Side-chain changes in a nanobody against a Kutzneria monooxygenase

The target is an antibiotic biosynthesis monooxygenase from Kutzneria, possibly a single domain of it, and the binder is a 122-residue nanobody. All structures and binding outcomes here come from computation rather than measurement.

Target sequence: MIVVVAEILIHTGRQELFVAACRRNFEYVLKVPGCRSLRLVRGITDPACFRIVAEWENLESLTEGFFRSEEFARWREDVSDYYVDLPVVEWTVCVE

Starting nanobody: QVQLQESGGGLVQAGDSLRLSCTTSGSISDIDDIGWFRQAPGEEREFGASIVAGEIIVYADSVKGRFTISRDNAKNTVYLQMNSLKAEDTAVYYCAATIRNRDDPGDDTTYWGQGTQVTVSS

Here is the predicted structure of the unmutated complex.
Amino acid sequence: MIVVVAEILIHTGRQELFVAACRRNFEYVLKVPGCRSLRLVRGITDPACFRIVAEWENLESLTEGFFRSEEFARWREDVSDYYVDLPVVEWTVCVE
Amino acid sequence: QVQLQESGGGLVQAGDSLRLSCTTSGSISDIDDIGWFRQAPGEEREFGASIVAGEIIVYADSVKGRFTISRDNAKNTVYLQMNSLKAEDTAVYYCAATIRNRDDPGDDTTYWGQGTQVTVSS
Repeated sequence: MIVVVAEILIHTGRQELFVAACRRNFEYVLKVPGCRSLRLVRGITDPACFRIVAEWENLESLTEGFFRSEEFARWREDVSDYYVDLPVVEWTVCVE
Repeated sequence: QVQLQESGGGLVQAGDSLRLSCTTSGSISDIDDIGWFRQAPGEEREFGASIVAGEIIVYADSVKGRFTISRDNAKNTVYLQMNSLKAEDTAVYYCAATIRNRDDPGDDTTYWGQGTQVTVSS
């Protein structure tokens, strides 16, 4: 089990569209083999800064599974154009 | 075959900044992963920073916050901006590019540049 945290900056004025696009796509990404959970959270101090916190069975499910999937291609069409810059991603393990 | 050429290394003082460049022989958008590794004398080559799947950025903990990876698709170039350099950052810095084999994932190919020396004096 790994925890993947993607830090995503969204252009002012497009943040609600980004949230709606994420909601449409989360149902499909949750069905990708190895995806255990997805949460979208928004910064309180910096509301333009969002994070997707996801649990994946292993790194290969993400890099070899999801990134090669139709669900990722759909994510790119629906969501990625809202980014200011490419997300910075941390791959972590749960210690508790 | 992808050819990679690093530039921008040199001798600097602790606390200085330096910008490395890596130019690719083909379109950078055709490369699956591209990034930077480094190797200090007598040590193993270690990960620094990468653009993965053309879509996300990953940093090693040792450089996060100080180094920034970026790219310019029109110039087929990936950059590593290195700020607040420390003596521990002294290493040969290598550009690496991976092209994944979609039909045989165990047969991915990684190409390496020749490296550029960064030396940080106290």

Residues are numbered sequentially along each chain, without an antibody numbering scheme. The starting design meets the target mainly through CDR2. The backbone of binder I57 hydrogen-bonds to that of target P87 and V89, much as neighboring strands pair, while its side chain lies against target L86 and V88. Binder V52, A53 and I56 gather around target F67. Binder E55 rests on target F72 and R76, V58 on target W91, and Y59 on target V88.

Framework residue K64 forms a salt bridge with target E90. In CDR3, R100 pairs with target E64 but also lies against the positive target R68, and D108 sits near the similarly negative E64. This design is the current lead until a candidate improves on it.

Candidate 1. E55D shortens the acidic binder residue that rests on target F72 and R76. Taken alone, this variant may well bind as tightly as the current lead, according to the prediction. D55 keeps R76 and exchanges F72 for target L86, while binder I56 picks up target P87. The position seems to tolerate a shorter acid, but the lead stays as it is.

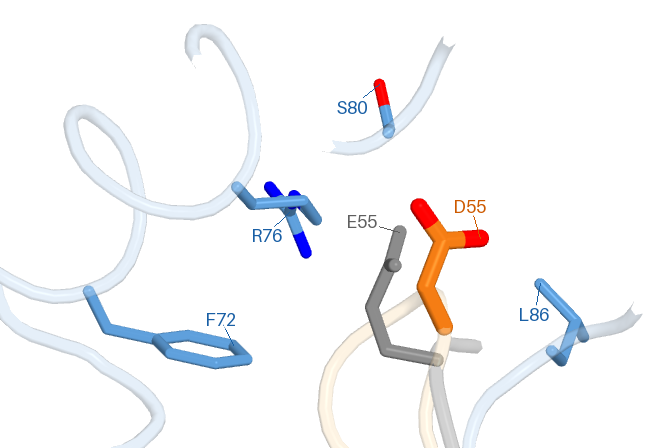
E55D is shown with target F72, R76, S80 and L86, with the old side chain in gray, the new one in orange and target residues in blue. Only one of the repeated predictions is pictured each time, with dashes for its possible hydrogen bonds; the discussion ignores those that don't recur across predictions.

Candidate 2. E55N puts a neutral amide beside target F72 and R76, and R102K replaces a CDR3 arginine that only grazes target R68. Following these changes, the binder is predicted to bind less tightly. N55 retains only R76, and K102 finds no lasting partner. The binder's A53 backbone gains a hydrogen bond to R76, and its I56 reaches F72. Losing a negative charge beside R76 is a plausible cause, although the two changes cannot be separated.

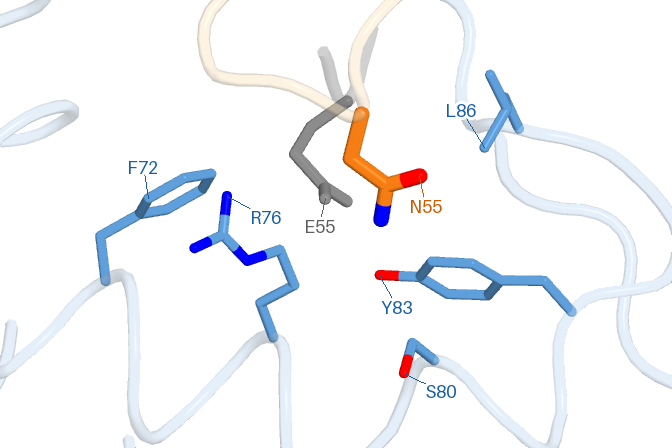
E55N is shown with target F72, R76, S80, Y83 and L86.

Candidate 3. E55L offers target F72 and R76 a branched hydrocarbon in place of the glutamate. Looking at this change, the computed verdict is strongly unfavorable. No reliable bound arrangement emerges, so there are no new contacts to read. Leucine's inability to pair with the arginine's charge may be responsible.

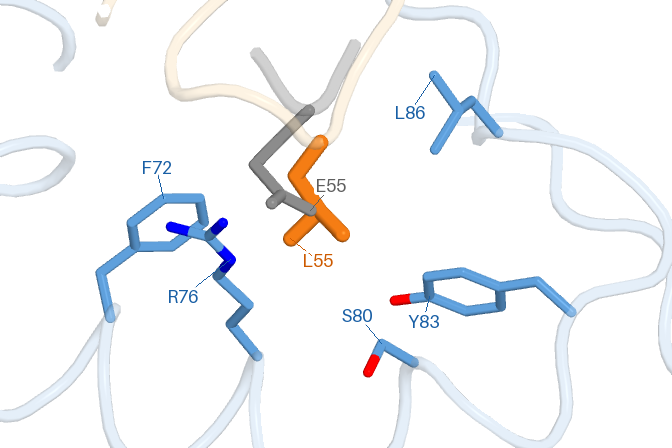
E55L appears beside target F72, R76, S80, Y83 and L86.

Candidate 4. E55D again shortens the residue on target F72 and R76, now with V58I, which enlarges the valine on target W91. Under this pair, predicted affinity holds steady. D55 lies against target L86, I58 stays on W91, and binder D61 comes near the like charge of target E90. Isoleucine finds no additional partner, and neither change is kept.

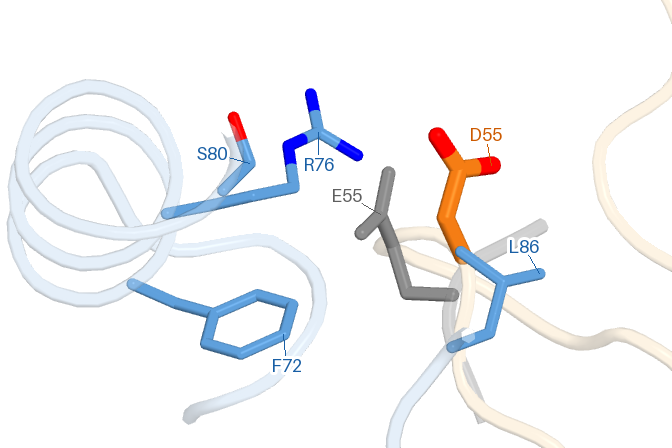
E55D is drawn with target F72, R76, S80 and L86.

Candidate 5. E55F brings an aromatic ring to target F72 and R76, accompanied by V58I over target W91. This variant is predicted to bind far less tightly than the current lead. F55 touches target F72, R76, Y83 and P87, and I58 keeps W91. Binder A53 trades target F67 for a backbone hydrogen bond to R76, while I56 adds target P87. Since V58I is tolerated in candidate 4, suspicion falls on F55: wider contact apparently cannot replace the acid.

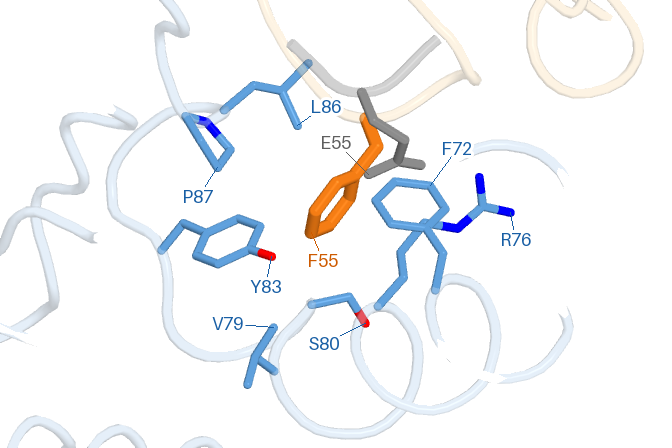
E55F is shown among target F72, R76, V79, S80, Y83, L86 and P87.

Candidate 6. R102L removes the charge from the CDR3 residue that grazes target R68. Following this change, the binder is expected to bind about as tightly as before. L102 settles against R68, but that contact seems to contribute little, and the lead keeps its arginine.

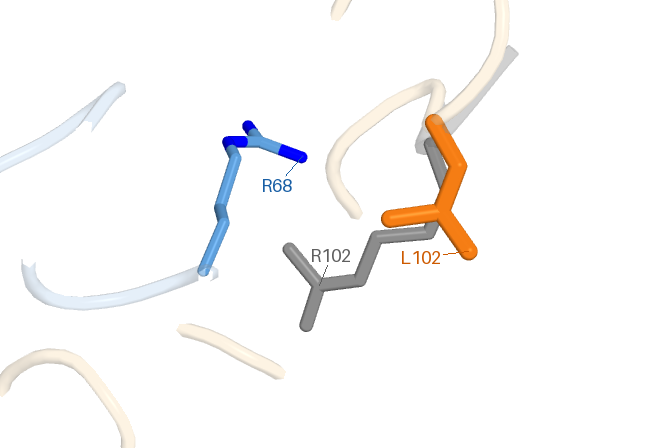
R102L is shown with target R68.

Candidate 7. P105L replaces a CDR3 proline in faint contact with target E64 and R68. Here the modelled verdict is neutral. L105 has no consistent target contact, and binder R100 loses its salt bridge with E64, which suggests that this bridge is dispensable. The change is left behind.

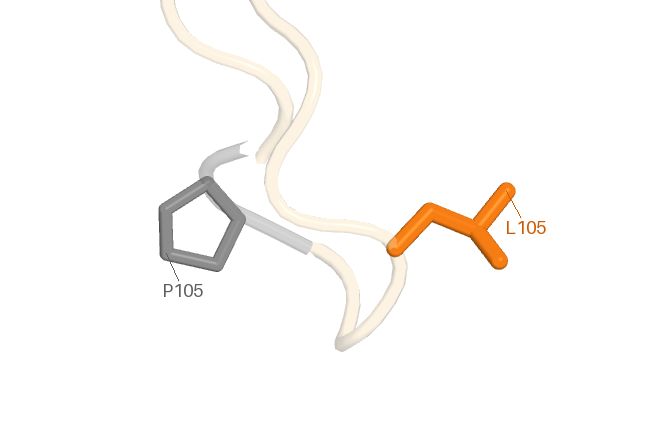
P105L is shown with the old binder laid onto the new pose and no target residue near enough to draw.

Candidate 8. V52I adds a carbon to a CDR2 valine that sits against target F67. Under V52I, predicted affinity goes up. I52 spans both F67 and target W91, and binder I56 takes over the contact with target F72 from E55. The larger side chain probably fills the space by the two aromatic rings more completely. This candidate becomes the current lead.

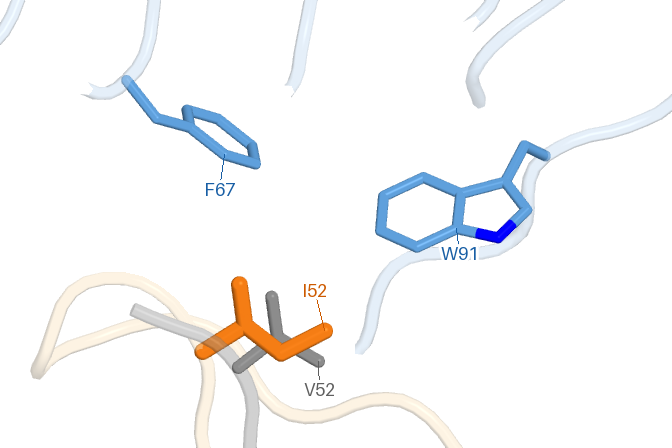
V52I is shown with target F67 and W91.

Candidate 9. Y59F removes the hydroxyl from the binder tyrosine lying on target V88. Taken alone, this change is predicted to loosen binding relative to the current lead. F59 still meets V88, but binder I51 loses target L86, and target F72 passes from binder I56 back to E55. The hydroxyl may help position CDR2, though no direct bond to the target explains its value.

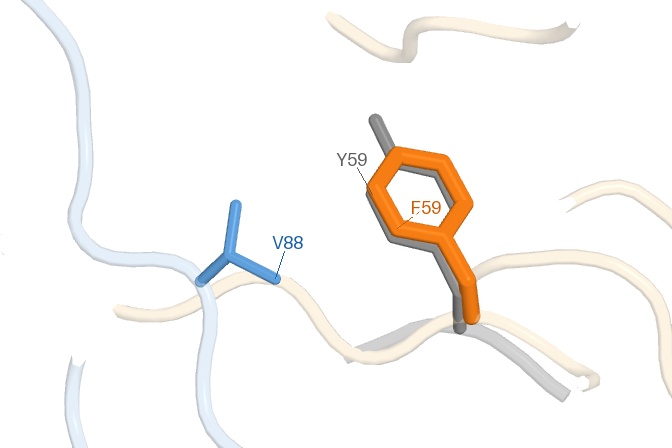
Y59F is shown with target V88.

Candidate 10. Y59L exchanges the same ring on target V88 for a smaller, branched side chain. Following this change, the binder is expected to bind much less tightly. L59 hardly reaches V88, and target F72 again shifts from binder I56 to E55. The larger loss than with phenylalanine suggests that the ring's reach and flat surface matter.

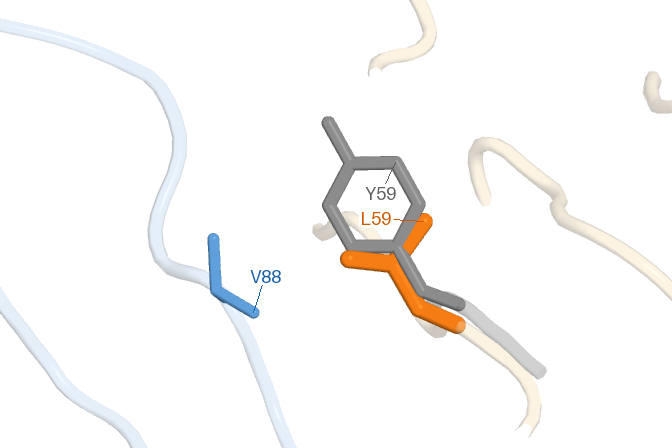
Y59L appears beside target V88.

Candidate 11. I56E places an acid where binder isoleucine touches target F67, F72 and V89. Looking at I56E, the predicted verdict is strongly unfavorable. The modelling settles on no dependable complex. A likely reason is the cost of stripping water from a carboxylate to bury it among nonpolar side chains.

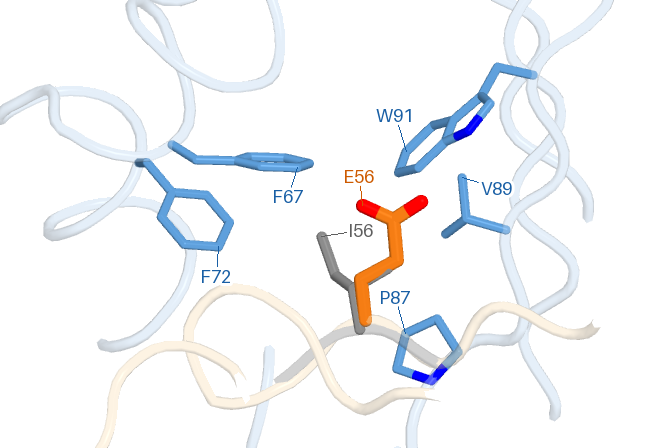
I56E is laid onto the earlier design's pose, with target F67, F72, P87, V89 and W91.

Candidate 12. I57W enlarges the binder residue that lies on target L86 and V88 and pairs its backbone with target P87 and V89. Under this change, computed affinity falls sharply, and the binder's placement becomes uncertain. The bulky indole may leave the two backbones unable to approach closely enough to pair.

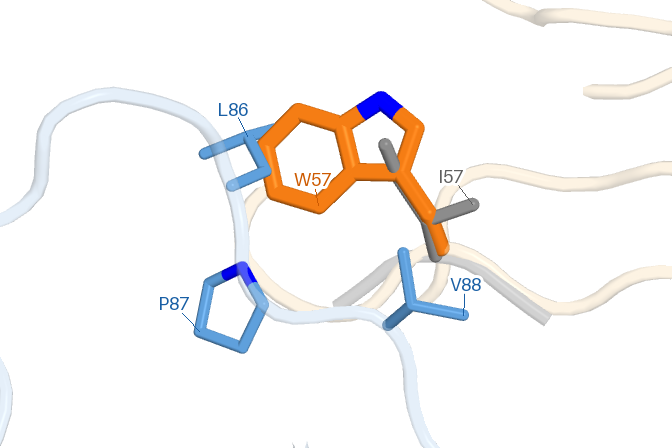
I57W is laid onto the earlier design's pose, with target L86, P87 and V88.

Candidate 13. E55M replaces a glutamate that, in the current lead, touches target R76 and Y83, forms a salt bridge with R76 and hydrogen-bonds to target S80. On its own, this change is predicted to weaken binding. M55 contacts target F72, R76 and Y83, and the binder's A53 backbone bonds to R76, but both of the glutamate's polar links are gone. As with the earlier changes here, the missing carboxylate is the likely cause.

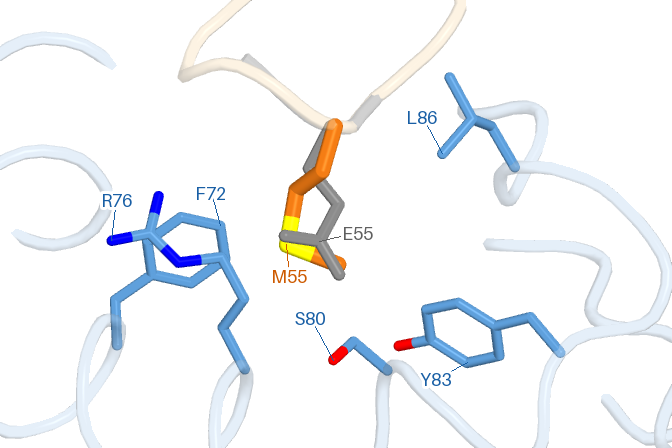
E55M is shown with target F72, R76, S80, Y83 and L86.

Candidate 14. P105G substitutes flexible glycine for the binder proline, which now rests against target R68. Following this change, modelled binding is about as tight as before. G105 makes no persistent contact. Together with P105L, this suggests that the position contributes little, and the lead is unchanged.

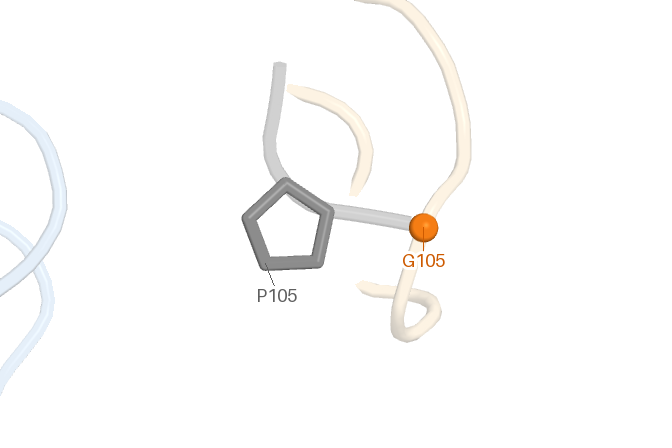
P105G is shown with the old binder laid onto the new pose and no target residue within drawing range.

Candidate 15. I56L reshapes the binder side chain on target F67, F72 and V89, while V58L lengthens the one on target W91. For this pair, the computed verdict is favorable. L56 touches target F67, P87 and V89, and L58 reaches V89 as well as W91, although binder I52 leaves F67. The leucines may fit the target strand more closely, but neither can be credited separately. Both join V52I in the current lead.

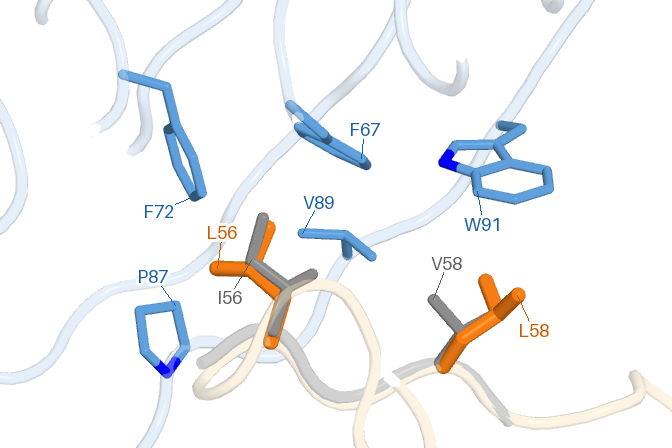
I56L and V58L are shown with target F67, F72, P87, V89 and W91.

Candidate 16. Y59D puts a short acid in place of the binder ring on target V88. Under Y59D, predicted affinity drops steeply, and no trustworthy bound structure is obtained. Aspartate presumably cannot cover the valine, and it brings a charge to a nonpolar contact.

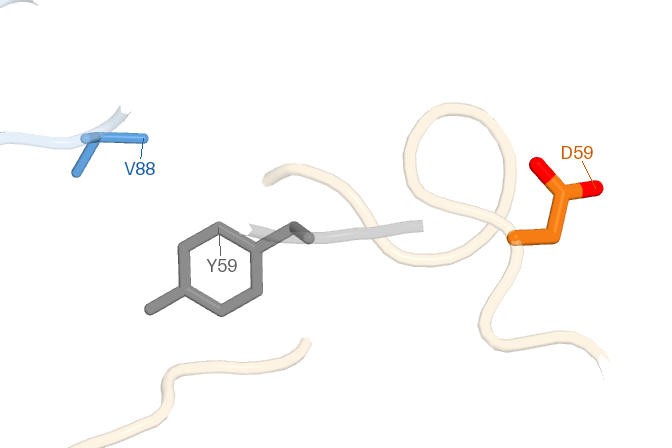
Y59D is laid onto the earlier design's pose, with target V88.

Candidate 17. R100Y replaces the CDR3 arginine that bridges to target E64 while lying against target R68. Taken alone, this variant is predicted to bind more tightly than the current lead. Y100 gives up the salt bridge but stays on R68, and binder D108 no longer sits near E64. Relief of both like-charge pairings probably outweighs the lost bridge, and an aromatic ring is a good partner for arginine. The change is carried forward.

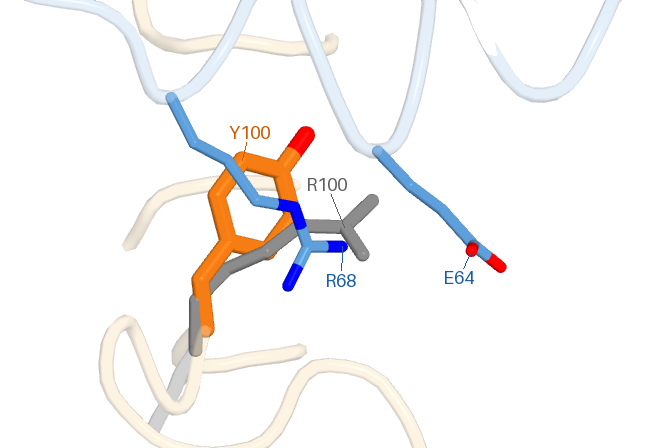
R100Y is shown with target E64 and R68.

Candidate 18. L56N and I57Q introduce amides where the binder touches target F67, P87 and V89, and target L86 and V88, respectively. Following these changes, the binder is expected to bind far less tightly. N56 keeps only V89, while Q57 preserves its position's contacts and adds a hydrogen bond to the L86 backbone. Binder I52 regains target F67, the A53 backbone bonds to target R76, and E55 moves its hydrogen bond from target S80 to Y83. The new bonds apparently cannot repay the lost hydrophobic burial, though either change could contribute.

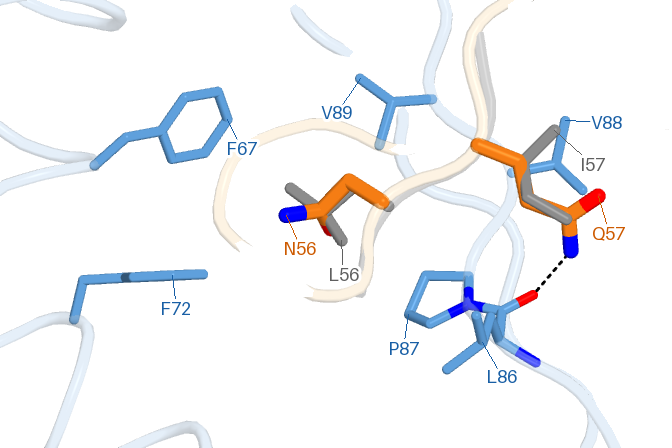
L56N and I57Q are shown with target F67, F72, L86, P87, V88 and V89.

Candidate 19. R102Y places a ring at the CDR3 position that only brushes target R68. Looking at this change, the predicted verdict is neutral. Y102 lies against R68, as leucine does in candidate 6, again with no evident benefit. It is not kept.

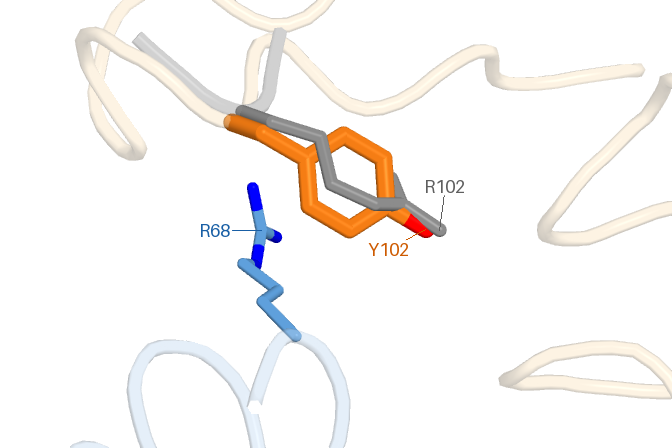
R102Y is shown with target R68.

The best design overall is candidate 17, which carries V52I, I56L, V58L and R100Y. It is predicted to bind far better than the starting nanobody, and its interface is modelled with confidence.

Final sequence: QVQLQESGGGLVQAGDSLRLSCTTSGSISDIDDIGWFRQAPGEEREFGASIIAGELILYADSVKGRFTISRDNAKNTVYLQMNSLKAEDTAVYYCAATIYNRDDPGDDTTYWGQGTQVTVSS

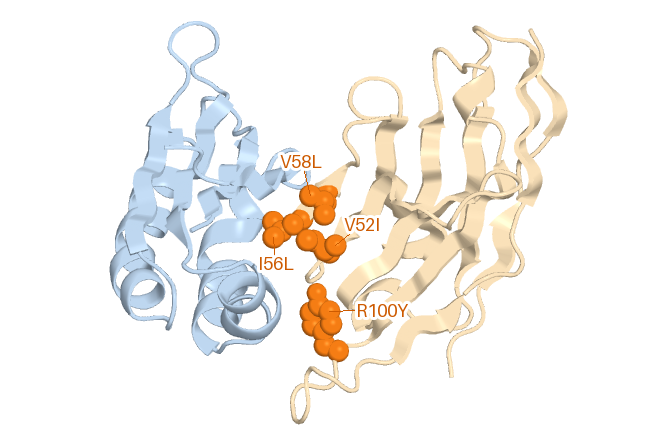
The whole final complex is shown with the target in pale blue, the binder in pale orange and the side chains that differ from the start as orange spheres.

Against this target, the predictions favor a CDR2 that pairs its backbone with target P87 and V89 and covers the surrounding nonpolar surface with medium-sized aliphatic side chains. That means binder I52 on target W91, I57 on target L86 and V88, and the L56 and L58 pair across target F67, P87, V89 and W91. They also favor an acid at binder position 55, near target R76 and S80, and tyrosine at 59, over target V88. In CDR3, they prefer tyrosine to arginine at 100, beside target R68. Salt bridges from binder D108 to target R68 and from binder K64 to target E90 complete the final interface, though neither binder residue is varied.

The predictions argue against removing the charge at binder position 55, placing an acid at 56, making 56 and 57 polar together, putting tryptophan at 57, or trimming the tyrosine at 59. Binder positions 102 and 105 accept the changes tried but offer no computed gain.